The target is a bacterial YozE SAM-like domain-containing protein, possibly a single domain of it, with the sequence: MTFYNFIMGFQNDNTPFGILAEHVSEDKAFPRLEERHQVIRAYVMSNYTDHQLIETTNRAISLYMAN

The starting binder is a nanobody (VHH) of 126 residues: QVQLVESGGGLVQAGGSLRLSCAVSGRTSSSDVFGWFRQAPGKEREFVATIIPKHGITLYADSVKGRFTISRDTAKNMVFLQMNSLKIEDTALYYCAVLDGSNSQYFDDPNYYDYWGQGTQVTVSS

Residues are numbered sequentially along each chain, not by an antibody scheme. All structures and outcomes described here are computed, and none has been tested experimentally.

The site is largely helical. The target presents a hydrophobic surface that includes Phe6, Phe10, Pro16, Phe17, Leu63 and Ala66, together with the charged Arg59, a loop running from Asp13 to Thr15, and the terminal Asn67. In the binder's CDR2, Lys54 forms a salt bridge with Asp13, while His55 hydrogen-bonds to that aspartate and rests against Phe10. Ile57 and Leu59 cover hydrophobic surface, and the backbone of Thr58 hydrogen-bonds to Asn67. In CDR3, Ser104 and Phe107 lie against the target's Phe17, and Gln105, Phe107 and Asp108 gather around its Arg59. Each candidate carries one substitution in the binder and is compared with the running best, initially this starting design.

The first candidate, Gly56Ser in CDR2, leaves predicted affinity essentially unchanged. Glycine only grazes the target's Asn67, and serine does the same. The added hydroxyl finds no partner on the target, and the starting design remains the running best.

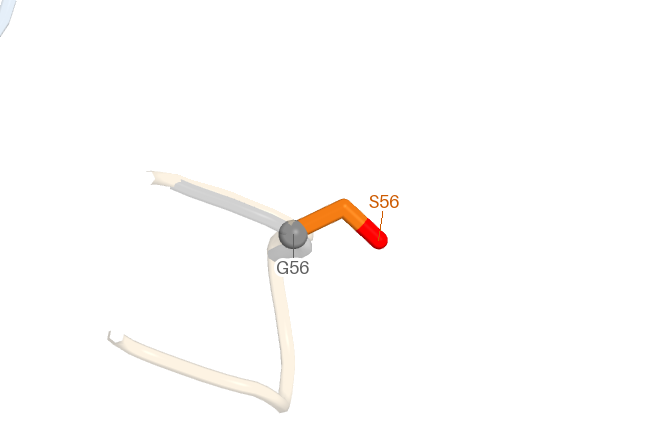
Gly56Ser, with no target residue near enough to draw; in the close-ups the old side chain is gray, the new one orange and target residues blue. Here and below, any dashes link polar atoms that lie close in one sampled model; only those that persist from model to model count as bonds in the text.

Gly101Trp, in CDR3, is expected to be a far weaker binder. The glycine lightly brushes the target's Thr15 and Pro16, whereas tryptophan lies against Phe10, Thr15 and Phe17. The binder's Gln105 gains packing and a hydrogen bond with Thr56, but Ser104 and Phe107 both lose Phe17, and Leu59 loses Ala66. The bulky indole appears to make its contacts by displacing those of its neighbours.

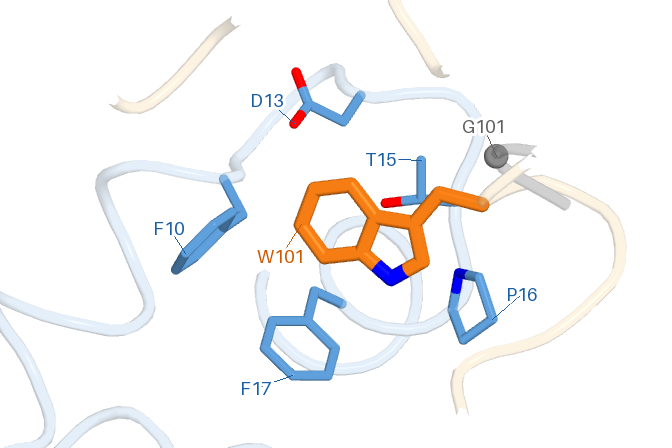
Gly101Trp, with target residues Phe10, Asp13, Thr15, Pro16 and Phe17.

With Ser104Asn, also in CDR3, predicted affinity falls steeply. Serine sits against the ring of the target's Phe17, but the asparagine variant cannot be placed reliably on the target, so its contacts are unknown. A larger polar group may fit poorly beside that ring.

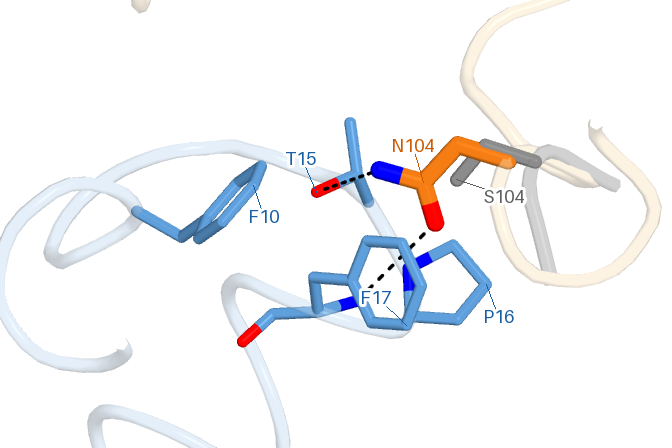
Ser104Asn, with target residues Phe10, Thr15, Pro16 and Phe17.

Gly101Leu is much less likely to bind, by the model. The glycine's light contact with Thr15 and Pro16 gives way to a complex too uncertain to interpret. Since leucine and tryptophan both fare badly, the position may have little room for a side chain.

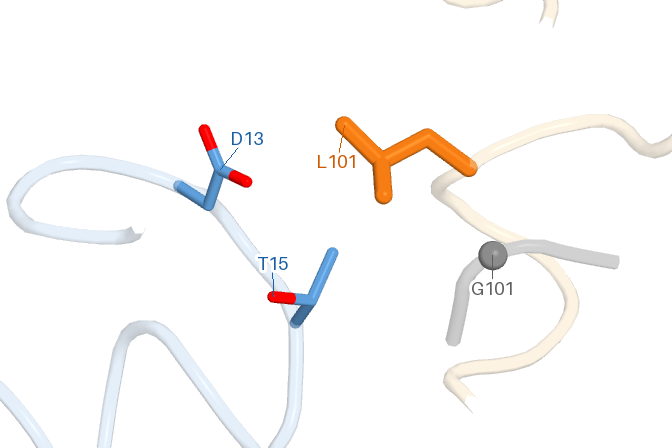
Gly101Leu, with target residues Asp13 and Thr15.

Gln105Tyr, in CDR3, is predicted to diminish binding greatly. Glutamine lies along the target's Pro16 and Arg59 and makes a backbone hydrogen bond to the arginine. With tyrosine, no dependable arrangement of the two proteins emerges, which leaves the cause open.

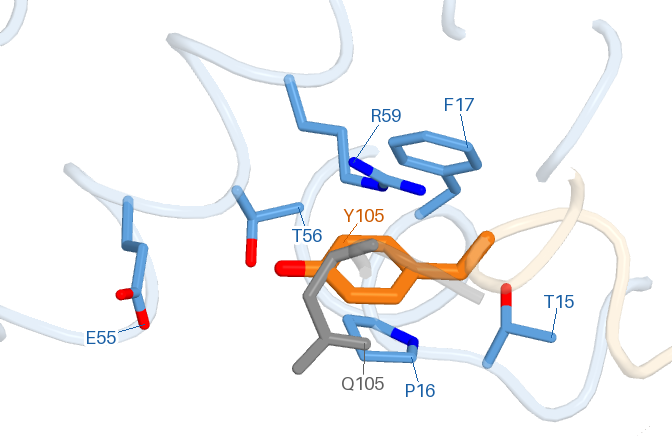
Gln105Tyr, with target residues Thr15, Pro16, Phe17, Glu55, Thr56 and Arg59.

The CDR2 substitution Ile57Leu is expected to give a stronger binder. Isoleucine contacts the target's Phe6, Phe10 and Leu63. Leucine keeps both phenylalanines and reaches Asn67, while the binder's Ile52 takes over the contact with Leu63. The two side chains are equal in size, so the gain probably comes from shape: branching farther from the backbone may let leucine and its neighbours settle better onto this hydrophobic patch. This candidate becomes the running best.

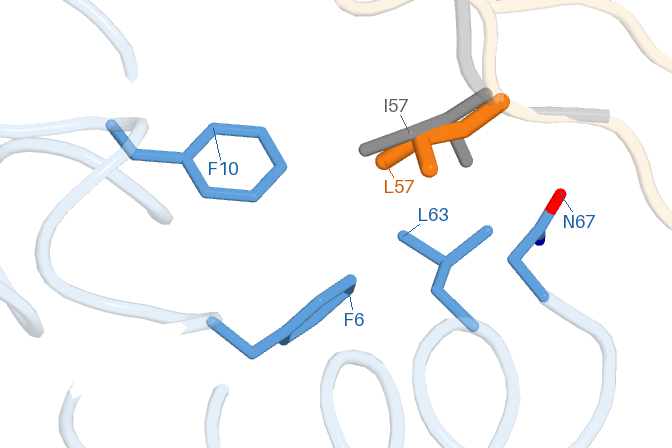
Ile57Leu, with target residues Phe6, Phe10, Leu63 and Asn67.

Predicted affinity falls with Leu57Ser. Where leucine is seated against Phe6, Phe10 and Asn67, serine only skims Phe6, Leu63 and Asn67. The binder's Ile52 now meets Phe10, and His55 gains packing on Phe6 and a hydrogen bond to its backbone, but gives up its bond to Asp13. These adjustments apparently cannot replace a substantial nonpolar side chain over the aromatic rings, and Leu57 is retained.

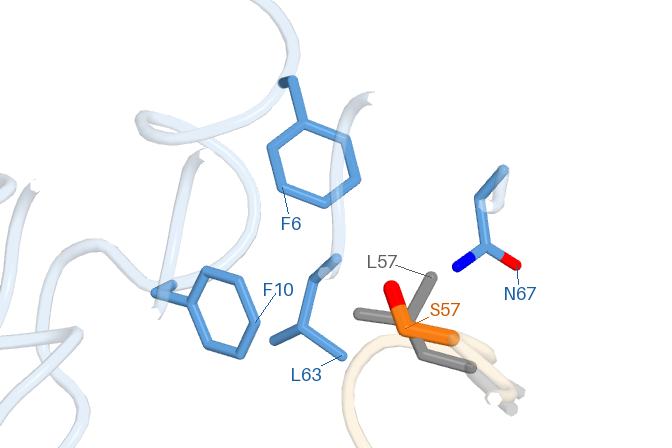
Leu57Ser, with target residues Phe6, Phe10, Leu63 and Asn67.

Gly101Val is predicted to be a much weaker binder than the running best. Like glycine, valine makes only glancing contact with Thr15 and Pro16, and it also brushes Asn14. The binder's Ser104 loses Phe17, while Gln105 moves onto that ring and loses its backbone hydrogen bond to Arg59. Together with the tryptophan and leucine results, this suggests that CDR3 relies on the small size or backbone freedom of glycine.

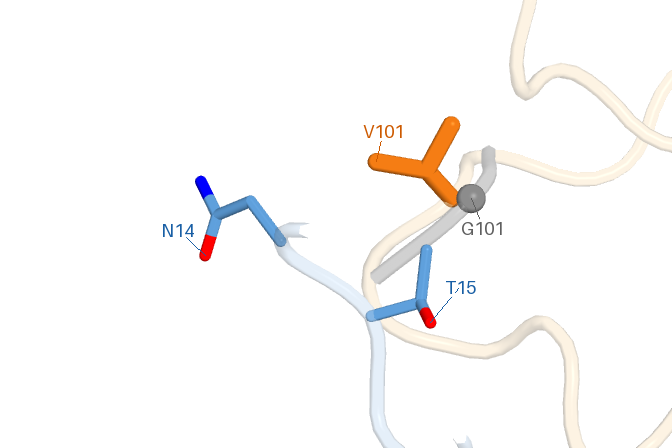
Gly101Val, with target residues Asn14 and Thr15.

Gln105Tyr, now made on the Leu57 background, again lowers predicted affinity sharply. This time the contacts can be read: tyrosine keeps the glutamine's contacts with Pro16 and Arg59, including the backbone hydrogen bond, and adds Phe17. However, the binder's Phe107 loses Phe17, and Leu59 loses Ser62 and Ala66. The rigid ring may be too large to fit without unseating other parts of the interface.

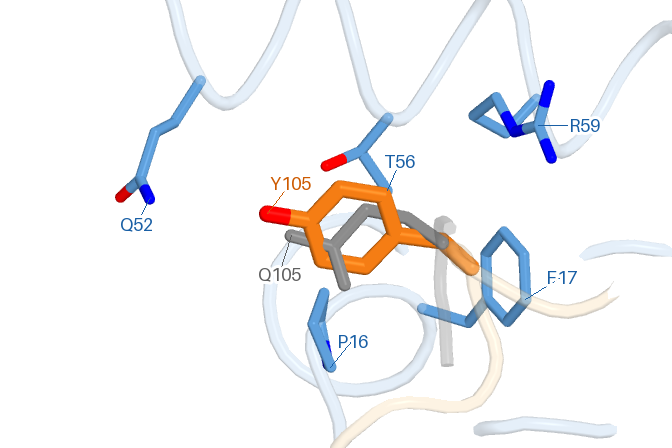
Gln105Tyr, with target residues Pro16, Phe17, Gln52, Thr56 and Arg59.

Asp108Leu, in CDR3, is about as likely to bind as the running best, by the model. The salt bridge with the target's Arg59 is replaced by nonpolar contact with the same residue. The binder's Leu57 gains Leu63, and Gln105 gains Thr56 and a hydrogen bond to Gln52 while losing its backbone bond to Arg59; Leu59 loses Leu63 and Ala66. Gains and losses seem to balance, which implies that the salt bridge is replaceable. Asp108 nevertheless stays.

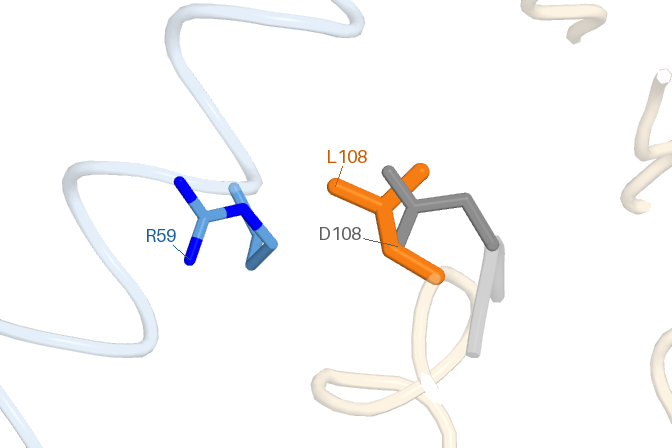
Asp108Leu, with target residue Arg59.

In CDR1, Ser31Asn is predicted to boost binding. Serine scarcely reaches the target's Thr15, whereas asparagine lies properly against it. A slightly longer, neutral polar side chain plausibly suits this polar loop by closing a small gap, although no new hydrogen bond appears. The candidate, carrying Asn31 and Leu57, is the new running best.

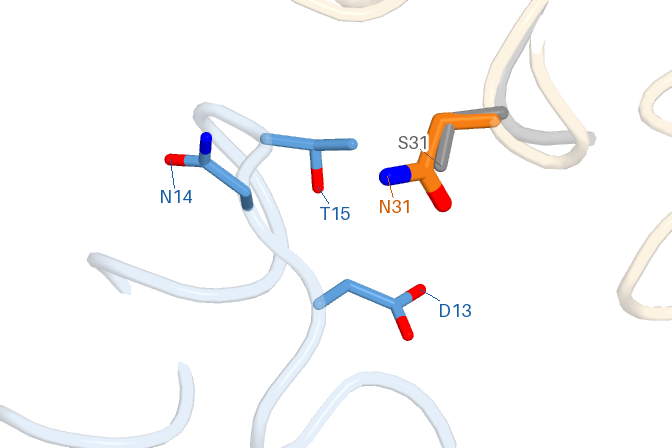
Ser31Asn, with target residues Asp13, Asn14 and Thr15.

Phe107Trp, in CDR3, makes no appreciable difference to predicted affinity. Tryptophan preserves the phenylalanine's contacts with Phe17, Arg59 and Leu63 and extends to Ser62, but the binder's Leu59 loses Ser62 and Ala66. The larger ring seems merely to redistribute contact, and it is not carried forward.

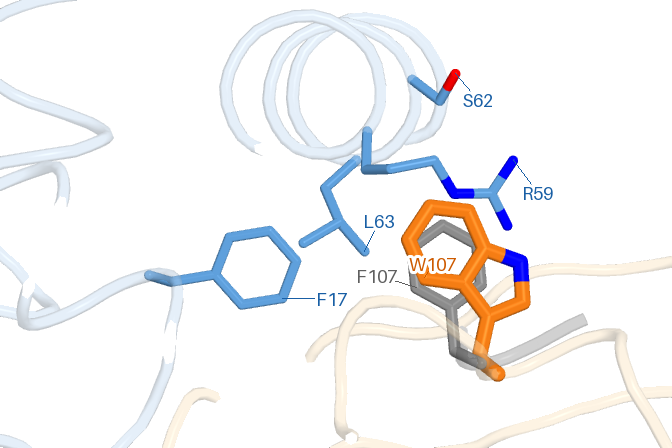
Phe107Trp, with target residues Phe17, Arg59, Ser62 and Leu63.

Asn31Lys is expected to bind far more weakly. Lysine contacts Thr15 just as asparagine does, so the contacts do not explain the drop. Although the target's Asp13 lies in the same loop, the new positive charge forms no salt bridge with it.

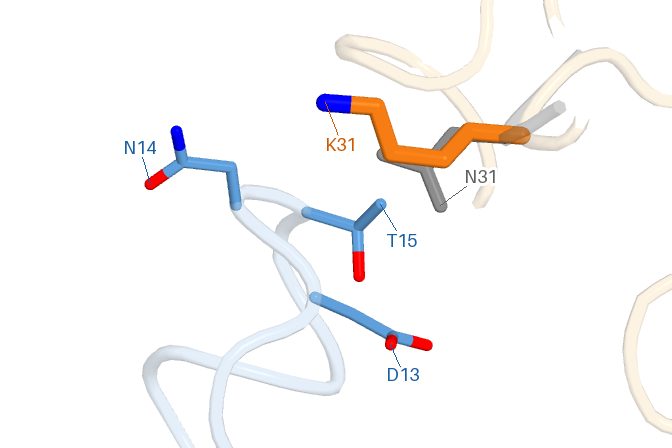
Asn31Lys, with target residues Asp13, Asn14 and Thr15.

Asn31Arg likewise brings a large fall in predicted affinity. Arginine keeps the contact with Thr15, adds packing against Asn14 and hydrogen-bonds to the backbone of that residue, so the contacts alone would suggest a gain. Lysine and arginine are both long, flexible and positively charged, and the cost of ordering or partly burying such a side chain may outweigh what it contributes. Asn31 remains in the running best.

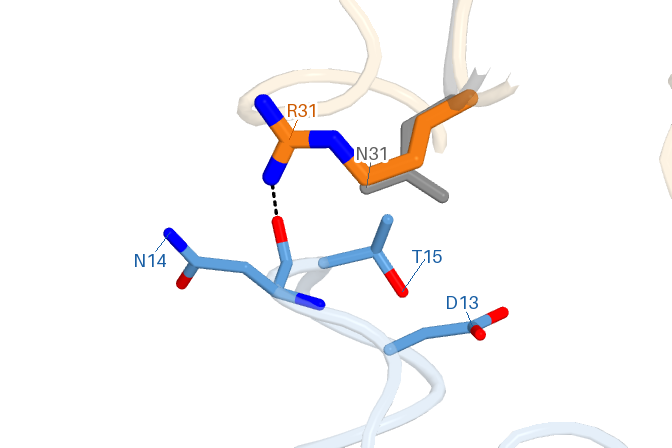
Asn31Arg, with target residues Asp13, Asn14 and Thr15.

With Phe107Leu, predicted affinity holds roughly steady. Leucine reaches the same target residues as phenylalanine, namely Phe17, Arg59 and Leu63, though the binder's Leu59 loses Ala66 and Gln105 loses its packing against Arg59. Because leucine, phenylalanine and tryptophan perform alike, hydrophobic bulk appears to matter more here than aromaticity. Phe107 is kept.

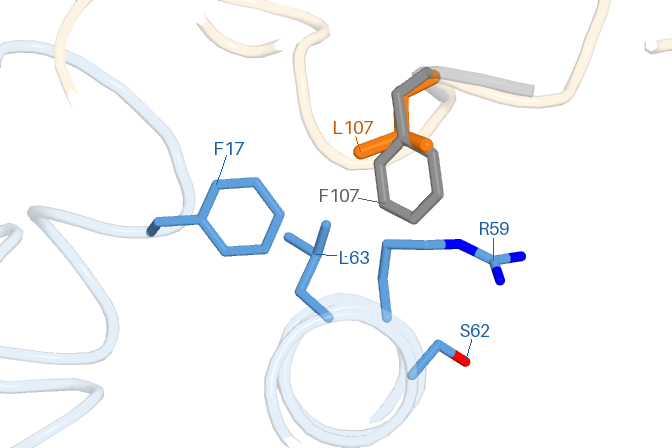
Phe107Leu, with target residues Phe17, Arg59, Ser62 and Leu63.

Gln105Ile is predicted to boost binding. In the running best, glutamine contacts only Pro16 and Arg59. Isoleucine keeps these, adds Phe17, Glu55 and Thr56, and restores the backbone hydrogen bond to Arg59 seen in earlier designs. A compact, branched hydrocarbon probably fits well among the proline, the phenyl ring and the nonpolar parts of the nearby polar side chains. Tyrosine also reaches Phe17, but isoleucine does so without costing its neighbours any contacts, and it is carried forward.

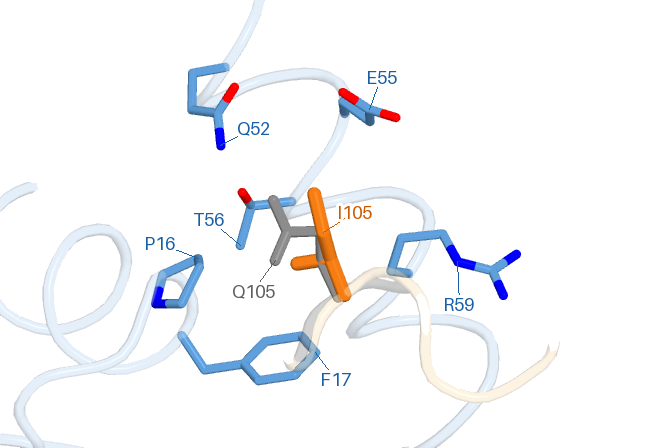
Gln105Ile, with target residues Pro16, Phe17, Gln52, Glu55, Thr56 and Arg59.

The best design overall therefore combines Ser31Asn, Ile57Leu and Gln105Ile. It is expected to be a far stronger binder than the starting design, and its interface is modelled with confidence. Its sequence is: QVQLVESGGGLVQAGGSLRLSCAVSGRTSSNDVFGWFRQAPGKEREFVATIIPKHGLTLYADSVKGRFTISRDTAKNMVFLQMNSLKIEDTALYYCAVLDGSNSIYFDDPNYYDYWGQGTQVTVSS

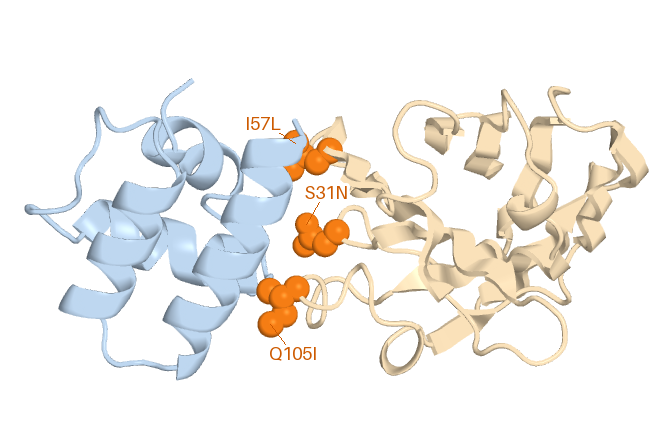
The whole final complex, with the target pale blue, the binder pale orange and the side chains that differ from the start shown as orange spheres.

For this target, the predictions favor well-fitted aliphatic side chains on the hydrophobic surface. Binder position 57 does best with leucine over the target's Phe6 and Phe10, and position 105 with isoleucine among Pro16, Phe17, Glu55, Thr56 and Arg59. Position 107 accepts leucine or an aromatic residue against Phe17, Arg59 and Leu63. At the target's Thr15, the preferred partner is a modest, neutral side chain, asparagine, at binder position 31. The binder's Ile52 and Leu59 add packing around Leu63, while Lys54 and His55 engage Asp13 and the Thr58 backbone bonds to Asn67, although these residues are not varied and their contributions are untested. Position 108 can meet Arg59 through either a salt bridge or nonpolar contact, and position 56 tolerates glycine or serine.

The predictions also favor keeping Gly101 and the small Ser104, and avoiding tyrosine at 105, serine at 57 and long, positively charged residues at 31. Added contact is no guarantee of higher predicted affinity: it tends to help where a side chain of moderate size fills the available space and leaves the surrounding interface seated.